Engineer: The target is heat resistant agglutinin 1 protein: MIRFDALALAAMMASACAGTAFASDLPPEIKMPEVSVKDAQGWYVRGDFGYAINASHGDTSFRTYDPADGDYSSGRFDSDRFSDDFSGGLGVGYQFNDLFRADLTGDYFSGDYEGRTSSASPCSGSAGGTGCSTKARSSFKAGSLMVNGYVDLGTLAGFTPYVGAGLGATRISWSSVNAVGSCVDGSSSCGGSSSVSTRYPGDSDWRFTYALMAGVAYEVAPNVKLDLGYRFSHVAGGDMFGYSAADSAAGAGGTMGRDGALSRHEIRVGLRITTW

The starting binder is: SAEEAQKEIQRVFLEGTLVMLDILEDRTYEKMEELGEDFKEFGEAFLEFIDFMKEKIREALALLN

Co-folded model of the target and the binder:
């Protein structure tokens, strides 16, 4: 009775010789040079500096008060200039995996505003038949608190593209608005230079804010990434300035001026420092 | 294919970053002229940083071809 055992034993001995040589020839490091760090996960902090390439706003509106009638009249500036160059921010976030991360950020920025309007009616105290050219100036400081989410789009050569979005609120605080009216010749000449200055108290409030982000992160060290990105942000309009003391004493109430929504396009450079 | 889409996403973002760096470079030169000597040392260092990043991005773009 020839058994399977004899054939199996011969096959095992042949396999043992080949298998021993083959097993000792296995690569010593199958994955060591390409062992990827397992899914990025953990807390991070970030700091960013931003430069506004472009900033725009909706129309700044105001309503003037006539104490003689107790009536209000609506107006807008004929032209305006808004300037806002730099921002800075700090944040803390969490990387859930190689794909998703979220953070909380605080940002600060400031800017200047100048609005211009003209009227065929005289400046206060100017002769009939003259007009008035008014220049209103103010500045603002703004602080934002945002919750942001991002999708990291894969890493190549140390670069990780991403897209993101955020929601939050921005507190804009306006300084006093200085409005200077200058006499303009019309059917009558102004005769000499004259100007009237009126100061309106600035206002502040919190405004809904959203942002969209796109950029790349570059790994400069195992726990340090450089972030180069674009951010579009939109801050809702709100209260800008109130009535002068004279108008308030004459019965004016409520908000005199409101700013339009602020849209900002920024290039941002930042560092992200991870705990992993 | 998903691999071709991934490479195209990488290309678009890296090329977009080069555009952003060009804008920053131009603004840095403008500020160096406007602000004078106190800014020049920082401006020159920032221009070197921009050049370094552009070089790294171009190297990464070459890998996509």
């Amino acid at each position: 009775m020839i058994r399977f055992d004899a054939l199996a034993l011969a096959a095992m001995m042949a396999s043992a010789c080949a298998g021993t040589a083959f097993a000792s020839d296995l690569p010593p490091e199958i994955k060591m040079p390409e062992v990827s760090v397992k899914d990025a996960q953990g807390w991070y902090v970030r700091g960013d500096f931003g430069y506004a390439i472009n900033a725009s706003h909706g129309d700044t509106s105001f309503r003037t008060y006539d104490p003689a009638d107790g009536d209000y009249s609506s107006g807008r500036f004929d032209s305006d200039r808004f300037s806002d160059d730099f921002s800075g921010g700090l944040g803390v976030g969490y990387q859930f995996n190689d794909l998703f991360r979220a953070d909380l950020t605080g940002d600060y920025f400031s800017g200047d505003y100048e609005g211009r309007t003209s009227s065929a009616s005289p400046c206060s105290g100017s002769a009939g038949g003259t007009g008035c050219s008014t220049k209103a100036r103010s500045s603002f400081k703004a602080g934002s608190l945002m919750v942001n989410g991002y999708v990291d789009l894969g890493t190549l050569a140390g670069f990780t593209p991403y897209v993101g979005a955020g929601l939050g609120a921005t507190r804009i605080s306006w300084s006093s608005v200085n409005a200077v009216g200058s006499c303009v010749d019309g059917s009558s000449s102004c005769g000499g230079s004259s100007s009237v200055s009126t100061r309106y108290p600035g206002d502040s409030d919190w405004r809904f804010t959203y942002a969209l982000m796109a950029g790349v992160a570059y790994e400069v060290a195992p726990n340090v990434k450089l972030d180069l990105g674009y951010r579009f942000s939109h801050v809702a309009g709100g209260d800008m300035f109130g009535y002068s003391a004279a108008d308030s004493a004459a019965g004016a109430g409520g908000t005199m001026g409101r700013d339009g929504a602020l849209s900002r396009h920024e290039i941002r450079v930042g560092l992200r420092i991870t705990t992993w | 294919s998903a691999e071709e889409a991934q490479k195209e996403i990488q290309r678009v973002f890296l090329e977009g970053t080069l555009v952003m760096l060009d804008i920053l470079e131009d603004r840095t030169y403008e500020k160096m002229e406007e602000l004078g000597e106190d800014f020049k040392e920082f401006g020159e260092a920032f221009l070197e940083f921009i050049d370094f990043m552009k070089e790294k991005i171009r190297e990464a773009l070459a890998l996509l071809n």

Analyst: All structures and binding effects here are computed, not measured.

Engineer: In the binder's first helix, Q6 hydrogen-bonds to the target's L153 backbone and F13 covers target L153, P161, V163, G215 and V216. In the second, F49 meets target L226, L228 and V269. Is the Q6N, F13V, F49W variant predicted to strengthen or weaken binding?

Analyst: Predicted to weaken it. The binder shifts. N6 keeps the hydrogen bond, but V13 reaches only P161 and G215, and W49 only L226. Lost packing is a plausible cause, though no single mutation can be blamed.

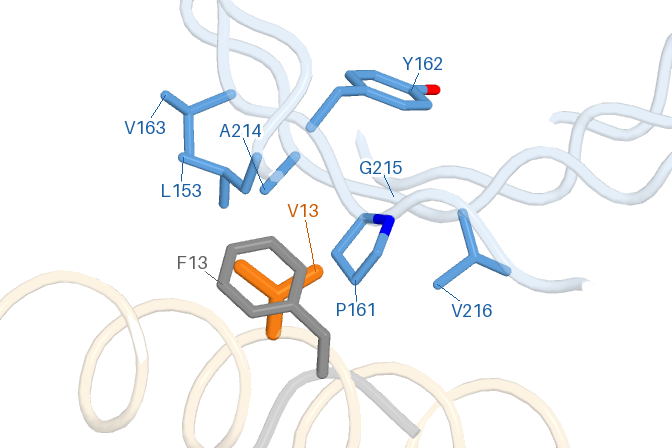
F13V near target L153, P161 and V216, with the old side chain gray, the new one orange and target residues blue. These views use one predicted model apiece and draw its polar contacts as dashes; the text counts only contacts that most of the models share.

Engineer: Binder Q10 hydrogen-bonds to the target's G154 backbone and touches L156 and P161. If the binder carried Q10F, would binding get stronger?

Analyst: Yes, it is predicted to. F10 lies against target G154, T155, L156 and P161, and covering this largely nonpolar patch probably outweighs the lost hydrogen bond. This becomes the current lead.

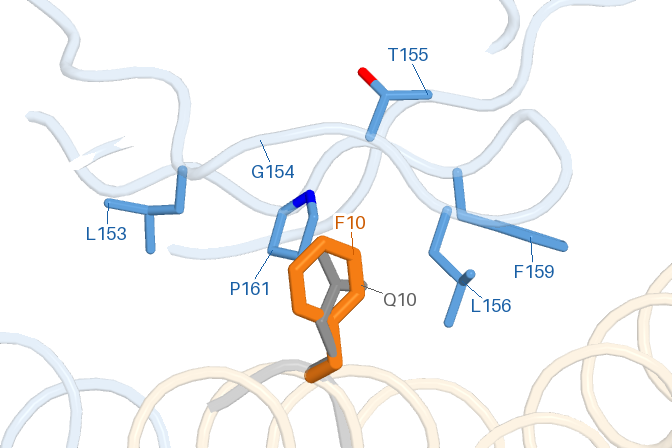
Q10F near target G154, L156 and P161, with the old binder laid onto the new pose.

Engineer: Binder A2 has no steady target contact. Does A2S tend to improve or spoil binding?

Analyst: Neither, in the predictions. S2 only grazes target F22, probably too little to matter. The lead stays.

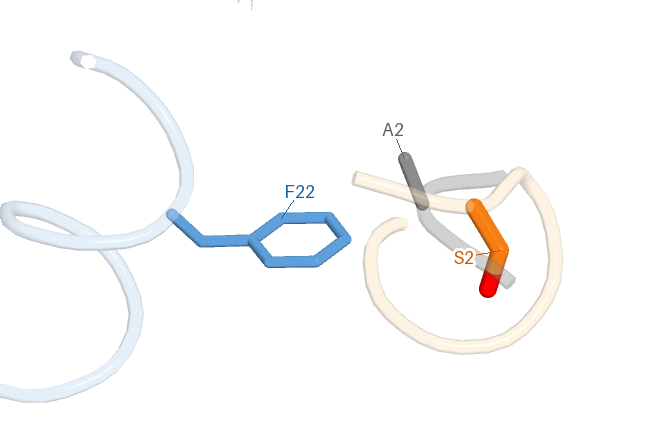
A2S near target F22.

Engineer: Binder F13 now spans target L153, P161 to V163, and A214 to V216. What verdict would you give F13A?

Analyst: Unfavourable; predicted binding goes down. Alanine retains only P161, suggesting that this hydrophobic surface needs a large side chain.

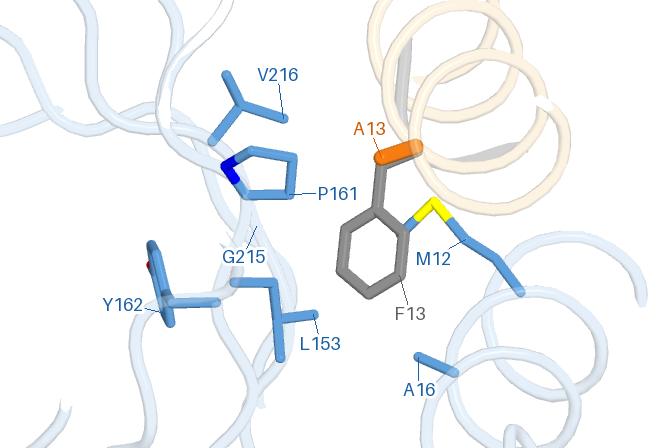
F13A near target L153, P161 and V216.

Engineer: Take that same F13 with binder I23, which touches target I267. Is F13W with I23V a gain, a loss or neutral?

Analyst: Neutral, as modelled, so the lead stays. W13 covers much the same patch and hydrogen-bonds to the target's Y162 and G215 backbones, while V23 keeps I267. A larger ring seems to fit, without a net benefit in this pairing.

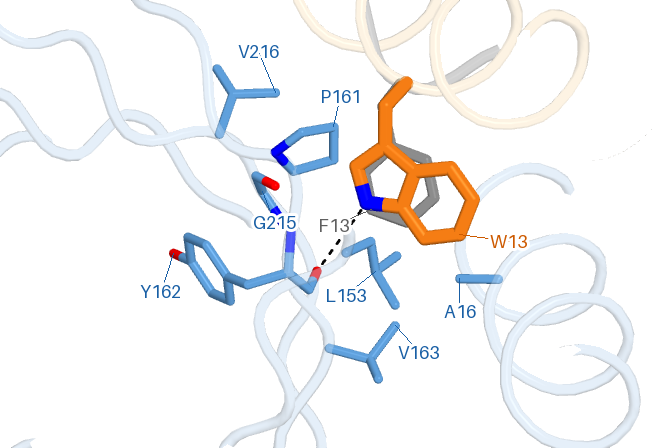
F13W near target P161, Y162 and G215.

Engineer: Binder F10 rests on the target's G154 to L156 loop and P161. Is F10R predicted to strengthen or weaken binding?

Analyst: Predicted to weaken it greatly. R10 holds only L156, and the binder shifts. A flexible, charged side chain probably suits this patch poorly.

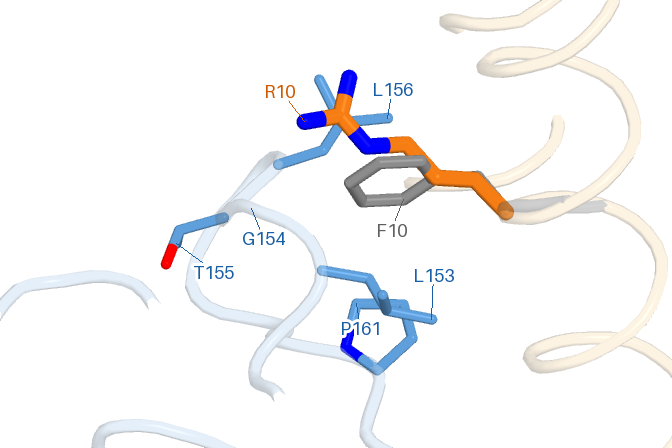
F10R near target G154, L156 and P161, with the old binder laid onto the new pose.

Engineer: In the current lead, binder Q6 brushes target P33 to V35, L153 and G154. Would Q6E make binding stronger?

Analyst: No, it is expected to weaken instead. E6 makes no steady contact. Glutamate lacks the amide that can donate a backbone hydrogen bond, and target E34 might repel it.

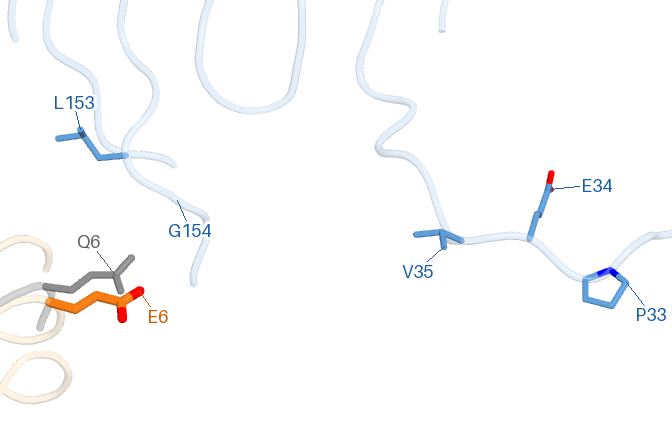
Q6E near target E34, L153 and G154.

Engineer: Binder I9 grazes target L153, K56 touches F159 and Y218, and I57 touches F159. Do I9Q, K56R and I57L together improve or spoil binding?

Analyst: They spoil it badly in the predictions. The variant has no reliable bound position, so contacts cannot explain the loss or single out a mutation.

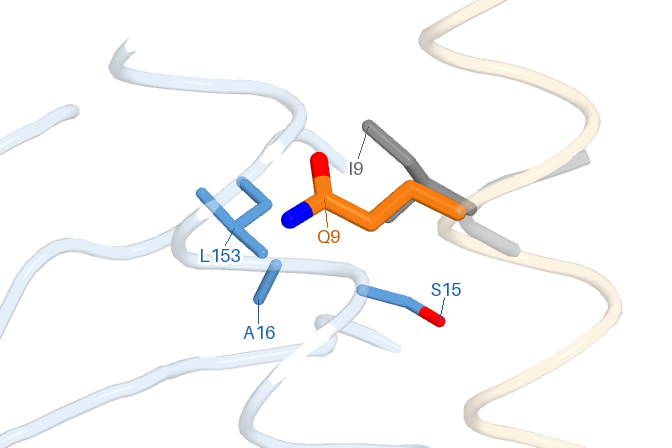
I9Q near target S15, A16 and L153, with the variant laid onto the earlier design's pose.

Engineer: Binder L14 and I57 both meet target F159, while M20 lies on G229, Y230 and I267. What is your verdict on L14Y, M20L and I57V?

Analyst: Very unfavourable; computed binding falls sharply. Y14 adds packing and a hydrogen bond to the target's L156 backbone, L20 trades Y230 for L9, and V57 keeps F159. These contacts don't explain so large a drop.

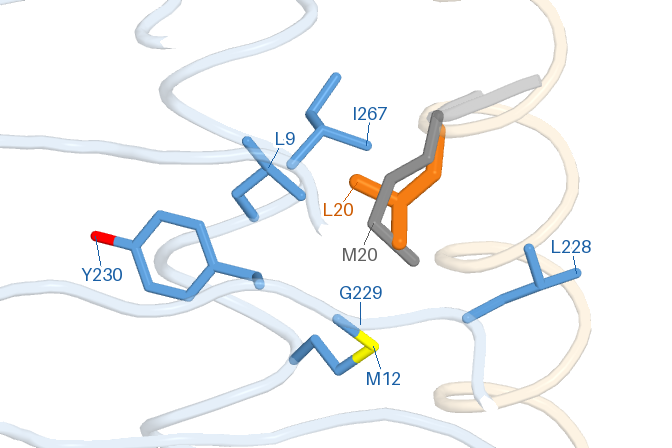
M20L near target L9, Y230 and I267.

Engineer: Binder T17 sits against target L228, and R27 packs and hydrogen-bonds with target Y51. How would you label T17S with R27K?

Analyst: A predicted gain, and both carry forward into the current lead. S17 touches the target only lightly, and K27 keeps the Y51 packing without the hydrogen bond. Binder V19 and M20 gain contacts with target A8 and L228, so smaller side chains may let the helix settle better. Neither mutation is tested alone.

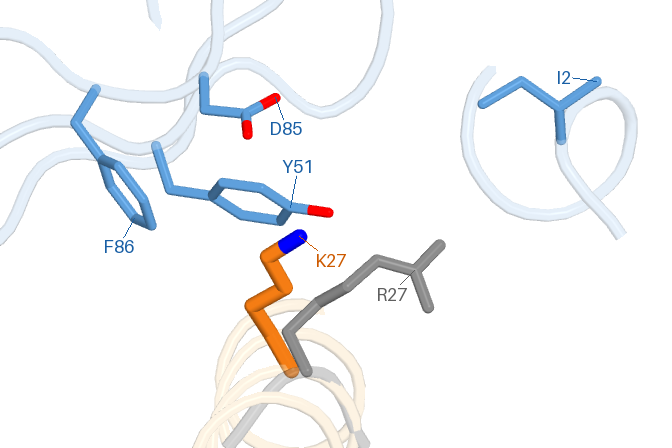
R27K near target Y51, D85 and F86.

Engineer: Binder A2 skims target F22, and V12 contacts target M12 and S15. Is A2I with V12S predicted to strengthen or weaken binding?

Analyst: Neither; predicted binding stays about the same, and the lead stands. I2 reaches target P27 while S12 loosens its contacts. These may be minor effects, or they may cancel.

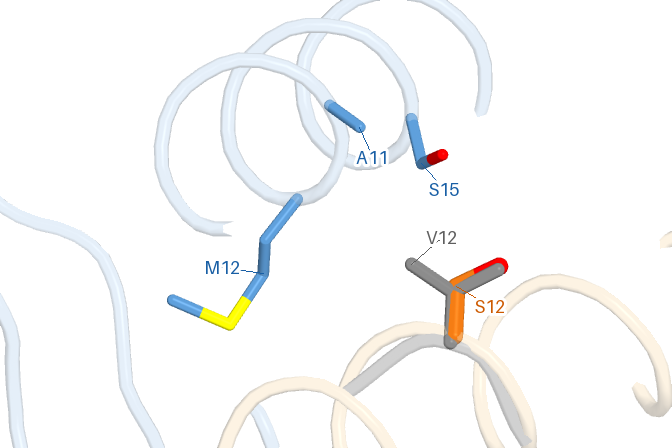
V12S near target A11, M12 and S15.

Engineer: Binder M20 now touches target L9, M12, L228 to Y230 and I267, while A62 has no steady contact. Would M20E with A62P bind more strongly?

Analyst: No, predicted binding stays about the same, so neither is kept. E20 retains only I267, and P62 remains off the interface. Methionine's broad contact appears dispensable.

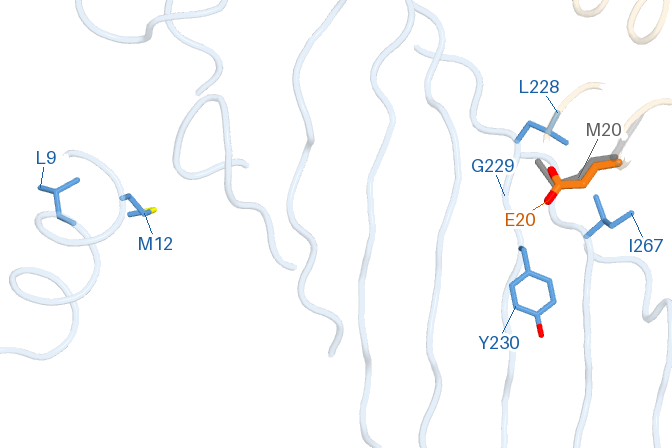
M20E near target L9, L228 and I267.

Engineer: Now combine M20E with A2S, beside target F22, and I57M, where isoleucine meets target F159. Does that improve or spoil binding?

Analyst: It seems to do neither in the predictions, leaving the lead unchanged. E20 again touches only I267, S2 grazes target L26 and P27, and M57 plausibly preserves the hydrophobic packing on F159.

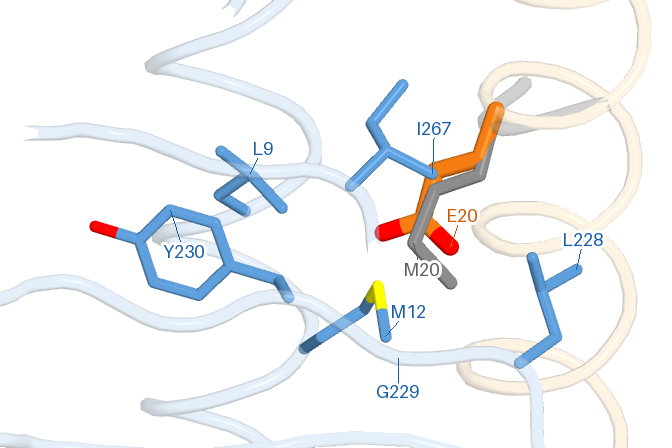
M20E near target M12, Y230 and I267.

Engineer: Binder S17 lightly touches target M12, V216 and L228, and A2 still skims F22. What verdict would you give A2L with S17L?

Analyst: Strongly unfavourable for predicted binding, with no dependable placement on the target. Since position 2 tolerates serine and isoleucine, crowding at 17 is the likelier cause, though that is an inference.

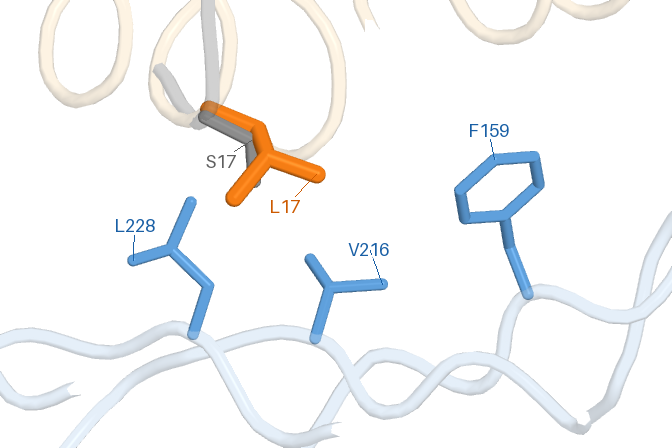
S17L near target F159, V216 and L228.

Engineer: Binder L14 touches target F159, M20 has its broad patch around I267, and K54 has no steady contact. Is L14F, M20E, K54R a gain, a loss or neutral?

Analyst: A predicted gain; all three enter the current lead. F14 bridges target F159 and V216, E20 touches L9 and I267, and R54 stays off the interface. Since earlier M20E variants are neutral, the added ring is a likely contributor, but it is not isolated.

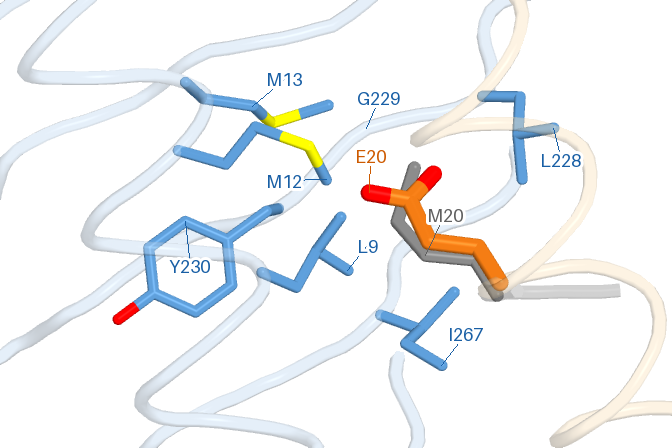
M20E near target L9, M13 and I267.

Engineer: From that lead, with binder E20 on target L9 and I267, is E20I predicted to strengthen or weaken binding?

Analyst: Predicted to weaken it greatly. I20 adds target L228 and G229, but binder F14 loses V216, and binder I23 and L24 lose Y51. A side chain branching near the backbone may disturb the helix's seating where methionine and glutamate fit. That would also agree with the M20L variant.

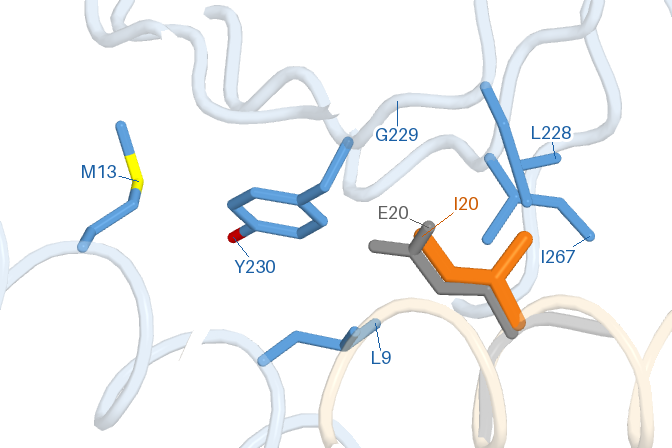
E20I near target L9, L228 and I267.

Engineer: Which design is best overall?

Analyst: The one carrying Q10F, L14F, T17S, M20E, R27K and K54R, predicted to bind far better than the start, with a confidently modelled interface: SAEEAQKEIFRVFFEGSLVELDILEDKTYEKMEELGEDFKEFGEAFLEFIDFMREKIREALALLN

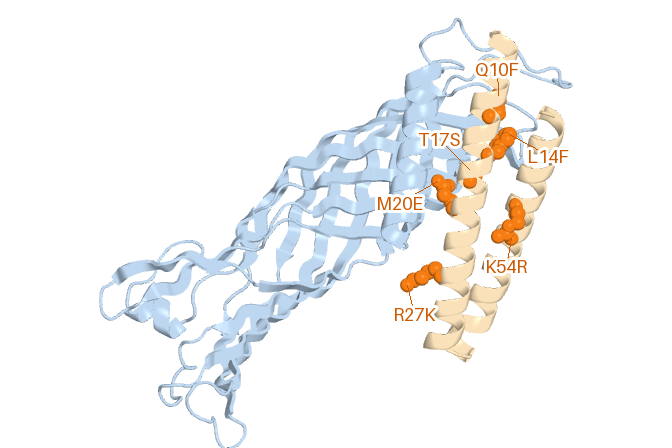
The final complex, with the target pale blue, the binder pale orange and side chains that differ from the start as orange spheres.

Engineer: What does this target want from a binder?

Analyst: The predictions favor aromatic rings along the first helix: F10 on the target's G154 to L156 loop and P161, a large ring at 13 across L153, V163 and V216, and probably F14 between F159 and V216. They also favor a neutral amide at 6, a small residue at 17, and glutamate or methionine at 20.

Binder I23, L24 and K27 gather around target Y51. On the second helix, F49 meets target L226 and V269, F52 and M53 meet Y218, and K56, I57 and A60 meet F159, though none is tested alone.

The predictions argue against glutamate at 6, arginine at 10, small residues at 13, isoleucine at 20 and probably leucine at 17 or 20. Extra hydrophobic contact seems useful only where the neighbouring residues stay seated.